Side-chain changes in a minibinder for L-rhamnose mutarotase

A lone phenylalanine stood out at this site on bacterial L-rhamnose mutarotase, set among leucines and charged side chains on a mostly helical surface. Facing it was a minibinder of 78 residues. Every complex described here was modelled, and every outcome was a prediction from those models rather than a measurement.

The target sequence: MKRYCLALDLHPDPSLMEEYVRLHKSVQPVIQKSIRDAGVIDMQIFMLGNHLFMIMDTVDDFTFEKKAAMDAANPAVQEWERLVSQFQNVDPEHDPSGKWRVMEQIFQLDPA

The starting binder: SKRKKMELLKLKIKLLVRAAFKLNEGKIAWEDYEELNFAYMAVFAEADKKGMTAEEAYNSPEVQKVKKKEKEAEERAQ

Computed backbone of the complex, before any changes:
């Protein structure tokens, strides 16, 4: 099992952030199936202001490249991505904060 | 100009989300939703290119035509 933590910034508009949360309360089963089919065992998204954090647990042979290829071939995923991308903060002069970025782990508590 | 673009974006998102919830609730079919999503994206891309306000875009024949198609799709699914 592998674990990934990812970050994404939304547009910091309160009404857009509220709508984004509402969308995620009833995600279509076909989208959830696409995530599981790519080898994602579990996925959680957390929000603090306009900052999103995702925790994603995967099978050992998971790769982002394989998931991207599966998503590109799935019309339902493409429509979902087209919708949710409207909420994302894009700042090409600073960094790609408007897309999911894999975070670096900087600390692990030693086993007891 | 940034305020105008933000208000146009909010209108687009409101309409896209409304259509998505209709799909989730079974009020429109998948194929109709796919067409509506594409149509809304296209008409709002043009409205943005033309510098339209949200009010102008909402009242435009292009956006009203997509809303009519959405209503017809909803009637078909009933």
């Amino acid at each position: 099992m592998k674990r990934y933590c990812l970050a994404l910034d939304l547009h910091p508009d309160p009404s857009l952030m509220e709508e984004y949360v509402r969308l995620h309360k009833s995600v279509q089963p076909v989208i959830q199936k696409s995530i599981r089919d790519a080898g994602v065992i579990d996925m959680q998204i957390f929000m603090l202001g306009n900052h999103l954090f995702m925790i994603m647990d995967t099978v050992d042979d998971f790769t982002f490249e394989k998931k991207a290829a599966m998503d590109a071939a799935n019309p339902a995923v493409q429509e979902w991505e087209r919708l949710v991308s409207q909420f994302q903060n894009v700042d090409p002069e600073h960094d790609p904060s408007g897309k999911w970025r894999v975070m670096e782990q900087i600390f692990q508590l030693d086993p007891a | 100009s940034k305020r105008k673009k933000m208000e146009l974006l909010k209108l687009k998102i409101k309409l896209l989300v409304r259509a998505a919830f209709k799909l989730n609730e079974g009020k429109i079919a998948w194929e109709d939703y796919e067409e509506l999503n594409f149509a809304y994206m296209a008409v709002f891309a043009e409205a943005d290119k033309k510098g339209m306000t949200a009010e102008e875009a909402y009242n435009s024949p292009e956006v009203q035509k997509v809303k009519k198609k959405e209503k017809e799709a909803e009637e078909r699914a009933q």

The binder met the target with two helices. From helix 1, Ile13 and Val17 lay against that phenylalanine, target Phe87, while Lys10 formed a salt bridge with target Asp13. From helix 2, Trp30, Glu34 and Asn37 gathered around target Glu79. Each design was built on, and compared with, the best one so far, called the reference. At first, that was the starting binder.

1. Val17→Trp, in helix 1, ranked worse than the reference. The valine had rested against target Phe87, and with tryptophan the binder could not be placed reliably. The large indole ring may have needed more room than the compact valine left. The change was dropped.

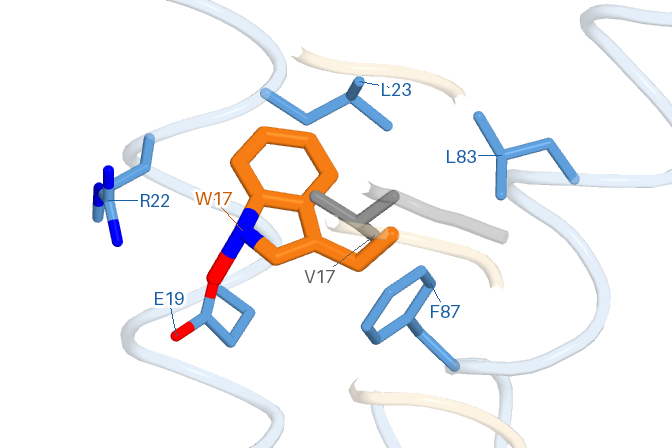
Val17→Trp near target Glu19, Leu23 and Phe87, with the old side chain in gray, the new one in orange and target residues in blue. Throughout, dashed lines are the polar contacts of just the one model drawn; a bond that most other predictions lack is treated as absent in the text.

2. Glu34→Tyr, in helix 2, left the ranking about where it was. The glutamate had lain against target Glu79, bringing like charges together. Tyrosine kept the contact and removed the charge, so that repulsion apparently cost little, or its relief was offset. The reference stayed.

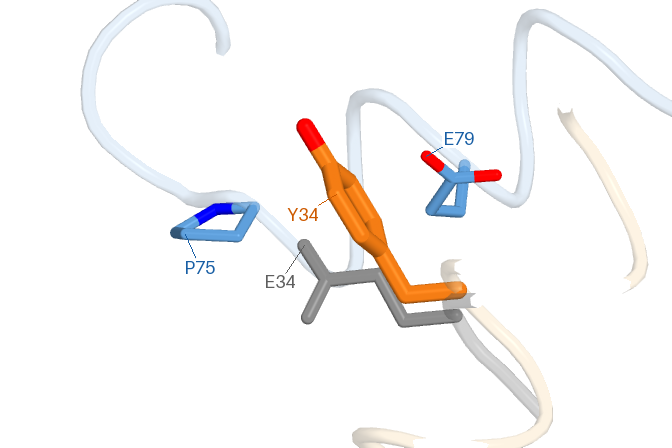
Glu34→Tyr beside target Pro75 and Glu79.

3. Ile13→Trp + Asn37→Lys was predicted to destabilize the complex. Binder Ile13 had nestled against target Leu16, Gln86 and Phe87, and binder Asn37 had hydrogen-bonded to target Glu79. The new design had no dependable binding geometry, and this comparison alone could not divide the blame. Neither change was kept.

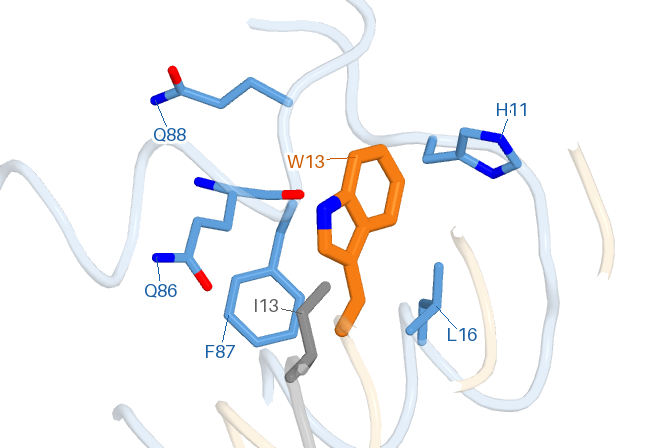
Ile13→Trp among target His11, Leu16, Gln86 and Phe87.

4. Ile13→Trp on its own ranked worse. The binder's placement was again uncertain, so tryptophan could do harm without the lysine. Both side chains are hydrophobic, which suggested that the patch around target Leu16 and Phe87 was selective about size or shape. Isoleucine remained.

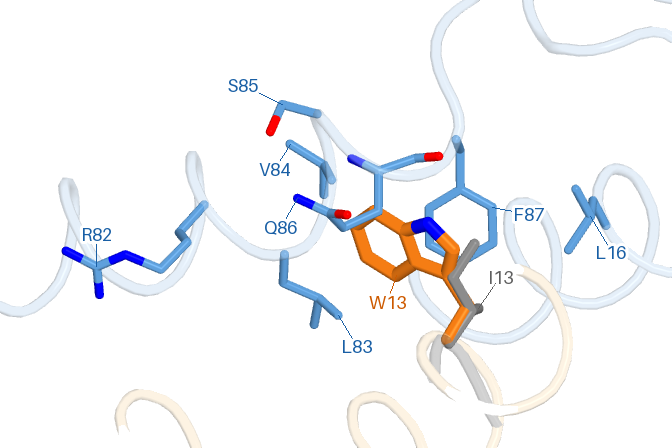
Ile13→Trp laid onto the earlier design's pose, with target Leu16, Leu83, Gln86 and Phe87.

5. With Lys10→Asn + Val17→Trp, both in helix 1, the prediction was a less stable complex. Neutral asparagine could not replace the lysine's salt bridge to target Asp13, and no trustworthy arrangement emerged. Because Val17→Trp had already hurt by itself, the cost of losing that bridge stayed unknown. The pair was set aside.

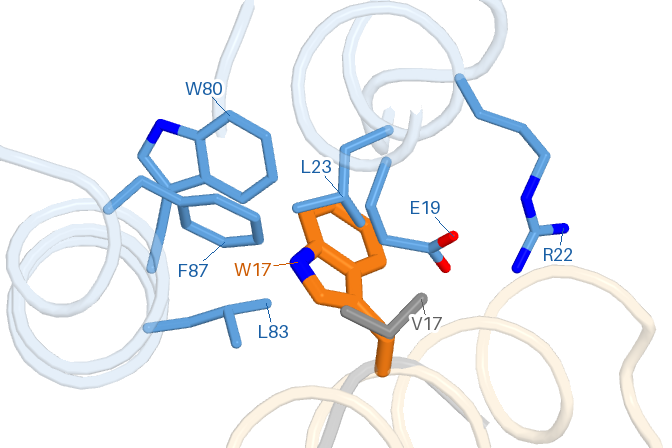
Val17→Trp laid onto the earlier design's pose, with target Glu19, Leu23, Trp80 and Phe87.

6. Ile13→Gln + Tyr33→Asn ranked below the reference. Glutamine put a polar amide where isoleucine had met target Leu16 and Phe87, while asparagine replaced a helix 2 ring that only grazed target Glu79 and Leu83. Lost hydrophobic contact was a plausible cause, but the model was too uncertain to show it. The starting binder remained the reference.

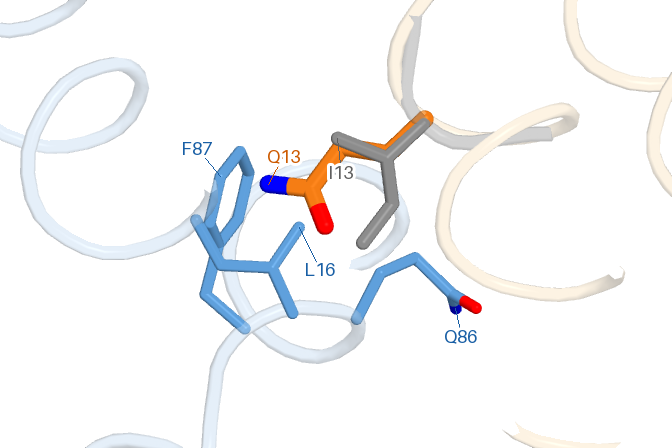
Ile13→Gln laid onto the earlier design's pose, with target Leu16, Gln86 and Phe87.

7. Asn37→Phe + Phe38→Asp, neighbours in helix 2, was predicted to stabilize the complex greatly. Position 37 traded its hydrogen bond to target Glu79 for ring contact with target Arg82 and Leu83. Position 38, previously without a lasting partner, gained a salt bridge to that arginine. The chemistry seemed well matched, since arginine offers both a nonpolar stem and a positive tip, though neither change could be credited alone. Elsewhere, binder Leu16 left target Leu83, binder Met41 left target Arg82, and binder Asn24 lost its hydrogen bond to the backbone of target Ser26. This design became the reference.

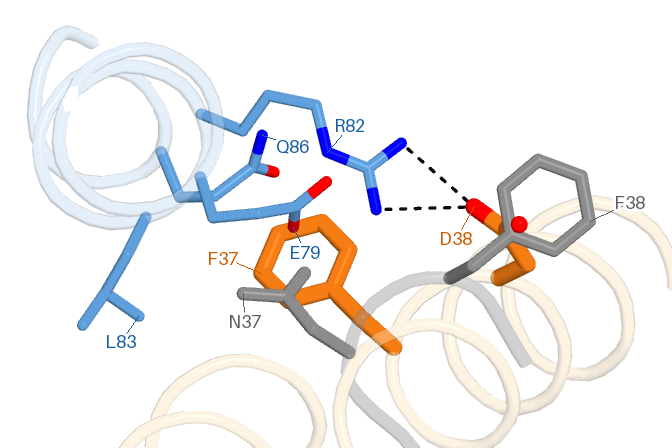
Asn37→Phe + Phe38→Asp with target Glu79, Arg82, Leu83 and Gln86.

8. Ile13→Phe + Met41→Thr ranked far worse than the new reference. Both original residues had touched target Gln86, with Ile13 also reaching target Leu16 and Phe87, and the altered binder found no convincing position. The result fitted a preference for isoleucine's shape, although shortening Met41 in helix 2 could also have contributed. Both changes were discarded.

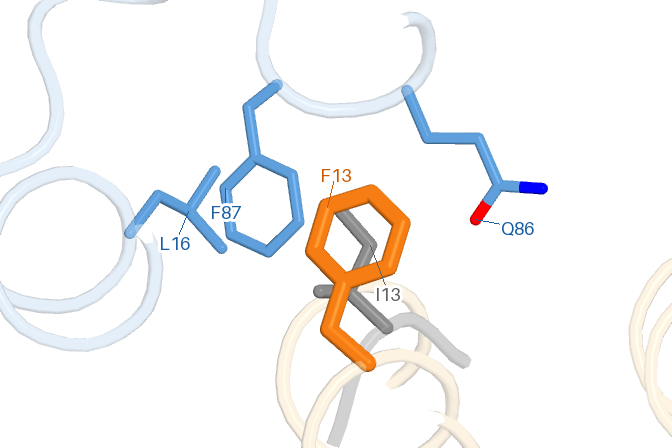
Ile13→Phe facing target Leu16, Gln86 and Phe87.

9. Met6→Leu, early in helix 1, made no appreciable difference to the ranking. Methionine had leaned on the target loop residues His11 and Asp13, whereas leucine merely brushed them and target Leu16. Close contact here seemed to count for little, and methionine was retained.

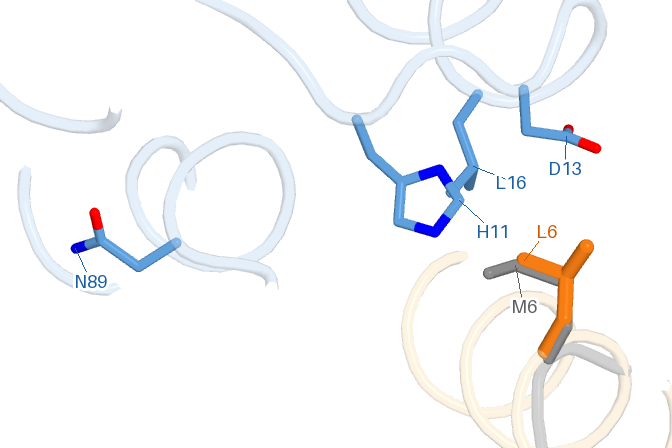
Met6→Leu near target His11, Asp13, Leu16 and Asn89.

10. Lys69→Glu ranked about level with the reference. This position lay in helix 4, and neither side chain kept any contact with the target, which probably explained why even a charge reversal mattered so little. It was not carried forward.

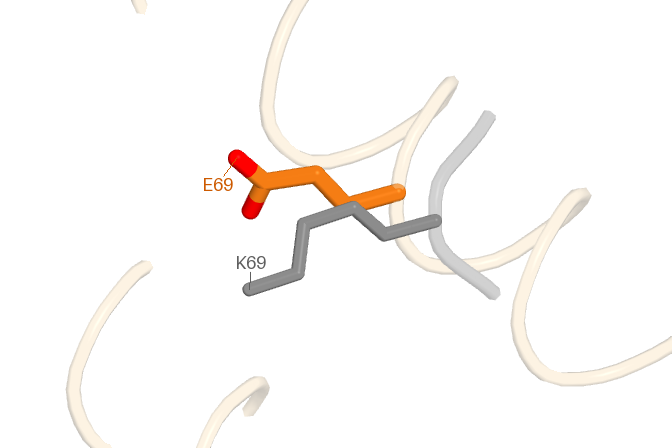
Lys69→Glu, with no target residue close enough to be drawn.

11. Trp30→Phe, in helix 2, ranked far better. The smaller ring touched the same target residues, Pro75, Ala76 and Glu79, while binder Glu34 gained a backbone hydrogen bond to target Arg82. One reading was that phenylalanine preserved the nonpolar contact and let the helix settle more snugly. The design became the reference.

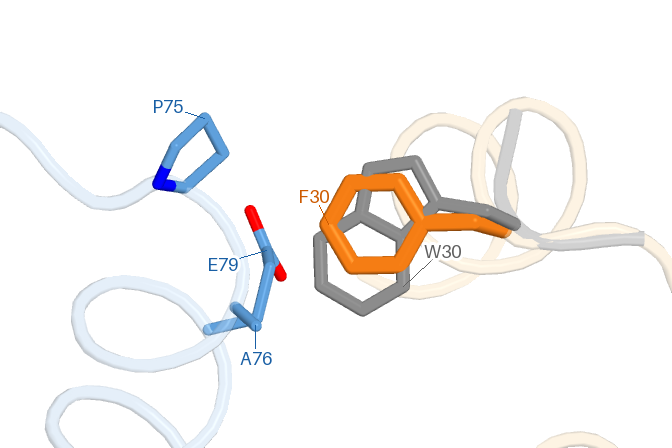
Trp30→Phe against target Pro75, Ala76 and Glu79.

12. Phe37→Asp was predicted to destabilize the complex severely. The ring had covered target Arg82 and Leu83. Aspartate still touched the arginine and even formed a salt bridge with it, but it gave up Leu83 and brought a negative charge near target Glu79. The backbone hydrogen bond from binder Glu34 also vanished. A nonpolar surface appeared to be worth more here than another ion pair, and Phe37 stayed.

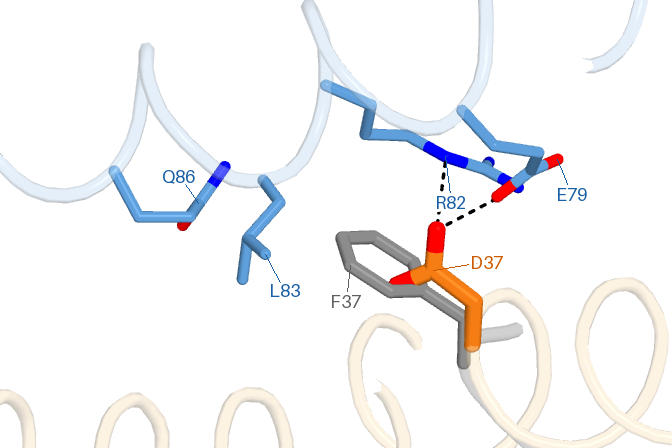
Phe37→Asp with target Glu79, Arg82, Leu83 and Gln86.

13. The design carrying Val17→Met ranked far worse. Methionine met the same target residues as valine did in this reference: Glu19, Leu23 and Phe87. However, binder Phe21 lost touch with target Leu23, and binder Glu34 lost its backbone hydrogen bond. Together with the tryptophan result, this suggested that larger side chains at position 17 disturbed the surrounding fit. Valine was kept.

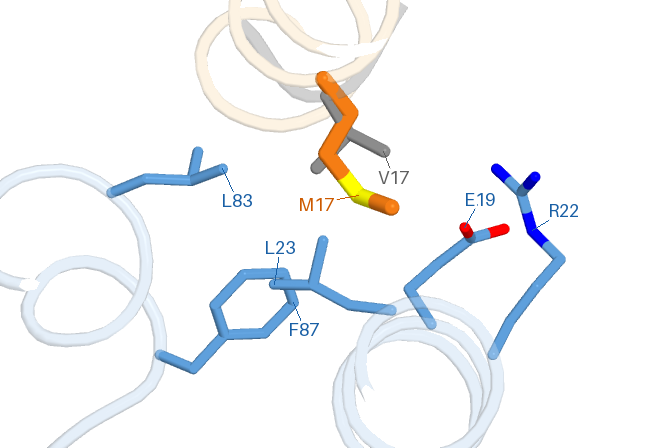
Val17→Met among target Glu19, Arg22, Leu23 and Phe87.

14. For Tyr33→Ile, the prediction was a much less stable complex. In this reference the tyrosine lay against target Glu79, but isoleucine made no persistent contact. Binder Phe37 shifted from target Arg82 to Glu79, binder Met41 picked up that arginine, and binder Val17 parted from target Leu23. The tyrosine may therefore have helped seat both helices, and it was retained.

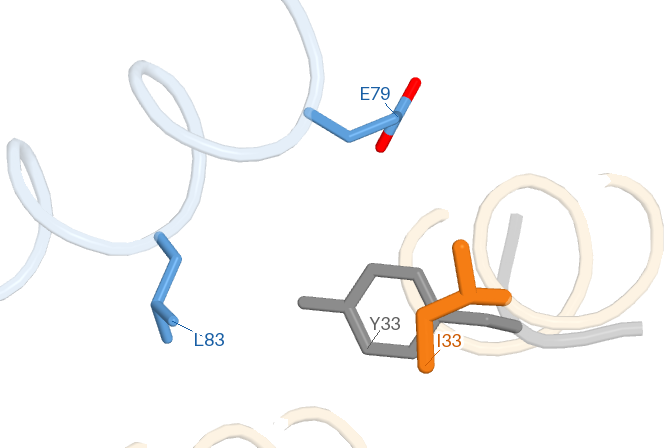
Tyr33→Ile beside target Glu79 and Leu83.

15. Met6→Tyr + Asn24→Pro, at opposite ends of helix 1, ranked far below the reference. Methionine by now only skimmed target His11, Asp13 and Leu16, and tyrosine settled against Asp13. Proline kept asparagine's contact with target Gln28, but the backbone hydrogen bond from binder Glu34 disappeared. Proline lacks an amide hydrogen and could have distorted the helix end, although the changes were not tested separately. Neither was adopted.

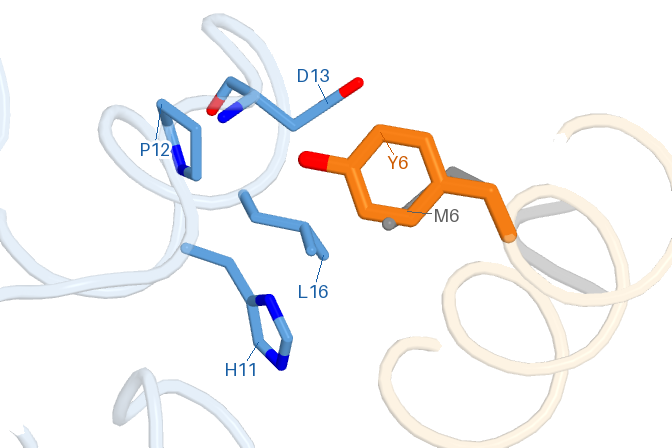
Met6→Tyr near target His11, Pro12, Asp13 and Leu16.

16. Phe21→Asp, in helix 1, was predicted to stabilize the complex. The ring had rested on target Arg22 and Leu23, and aspartate exchanged those contacts for a salt bridge with the arginine. Pairing with the charged tip apparently suited this spot better than covering it with a large hydrophobic group. The change was carried forward.

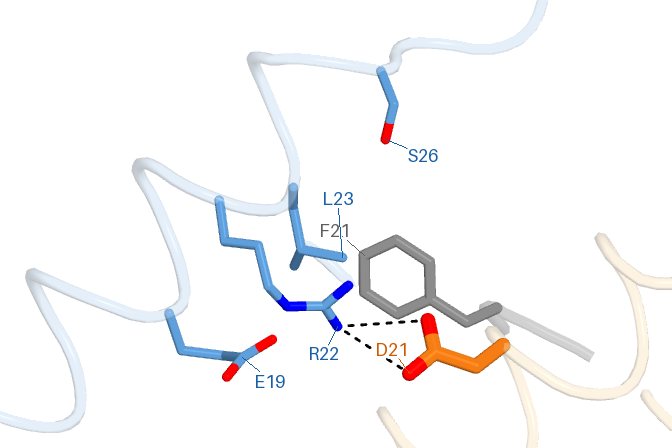
Phe21→Asp with target Glu19, Arg22, Leu23 and Ser26.

Design 16 was the best overall. It combined Phe21→Asp + Trp30→Phe + Asn37→Phe + Phe38→Asp, ranked far better than the starting binder, and had a confidently predicted interface.

The final sequence: SKRKKMELLKLKIKLLVRAADKLNEGKIAFEDYEELFDAYMAVFAEADKKGMTAEEAYNSPEVQKVKKKEKEAEERAQ

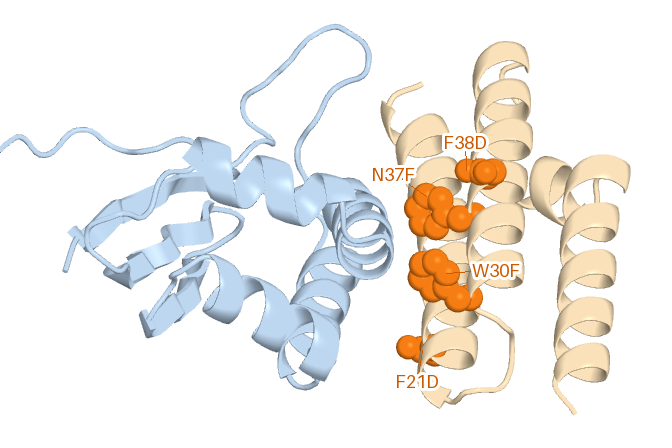
The whole final complex, with the target in pale blue, the binder in pale orange and the side chains that differ from the start as orange spheres.

So what did this target want from a binder? On helix 1, the predictions favored compact, branched hydrophobic side chains, Ile13 and Val17, against target Phe87 and the nearby leucines. Further along, they favored aspartate at binder position 21, opposite target Arg22. Binder Lys10 kept its salt bridge to target Asp13, although its contribution was never isolated.

On helix 2, they favored aromatic rings: phenylalanine over tryptophan at position 30, against target Pro75 and Ala76; tyrosine at 33, against target Glu79; and phenylalanine at 37, across target Arg82 and Leu83. Binder Asp38 paired with that arginine, but it was introduced only together with Phe37. The single changes at binder positions 6, 34 and 69 mattered little.

The predictions argued against extra bulk at binder positions 13 and 17, against replacing the rings at 33 and 37 with the smaller side chains tried, and, less certainly, against proline at 24. A new salt bridge was no guarantee of a better rank, since replacing phenylalanine with aspartate produced one at both 21 and 37, with opposite outcomes. The models favored the acid facing target Arg22, but preferred the ring at 37, where an acid also had to sit beside target Glu79.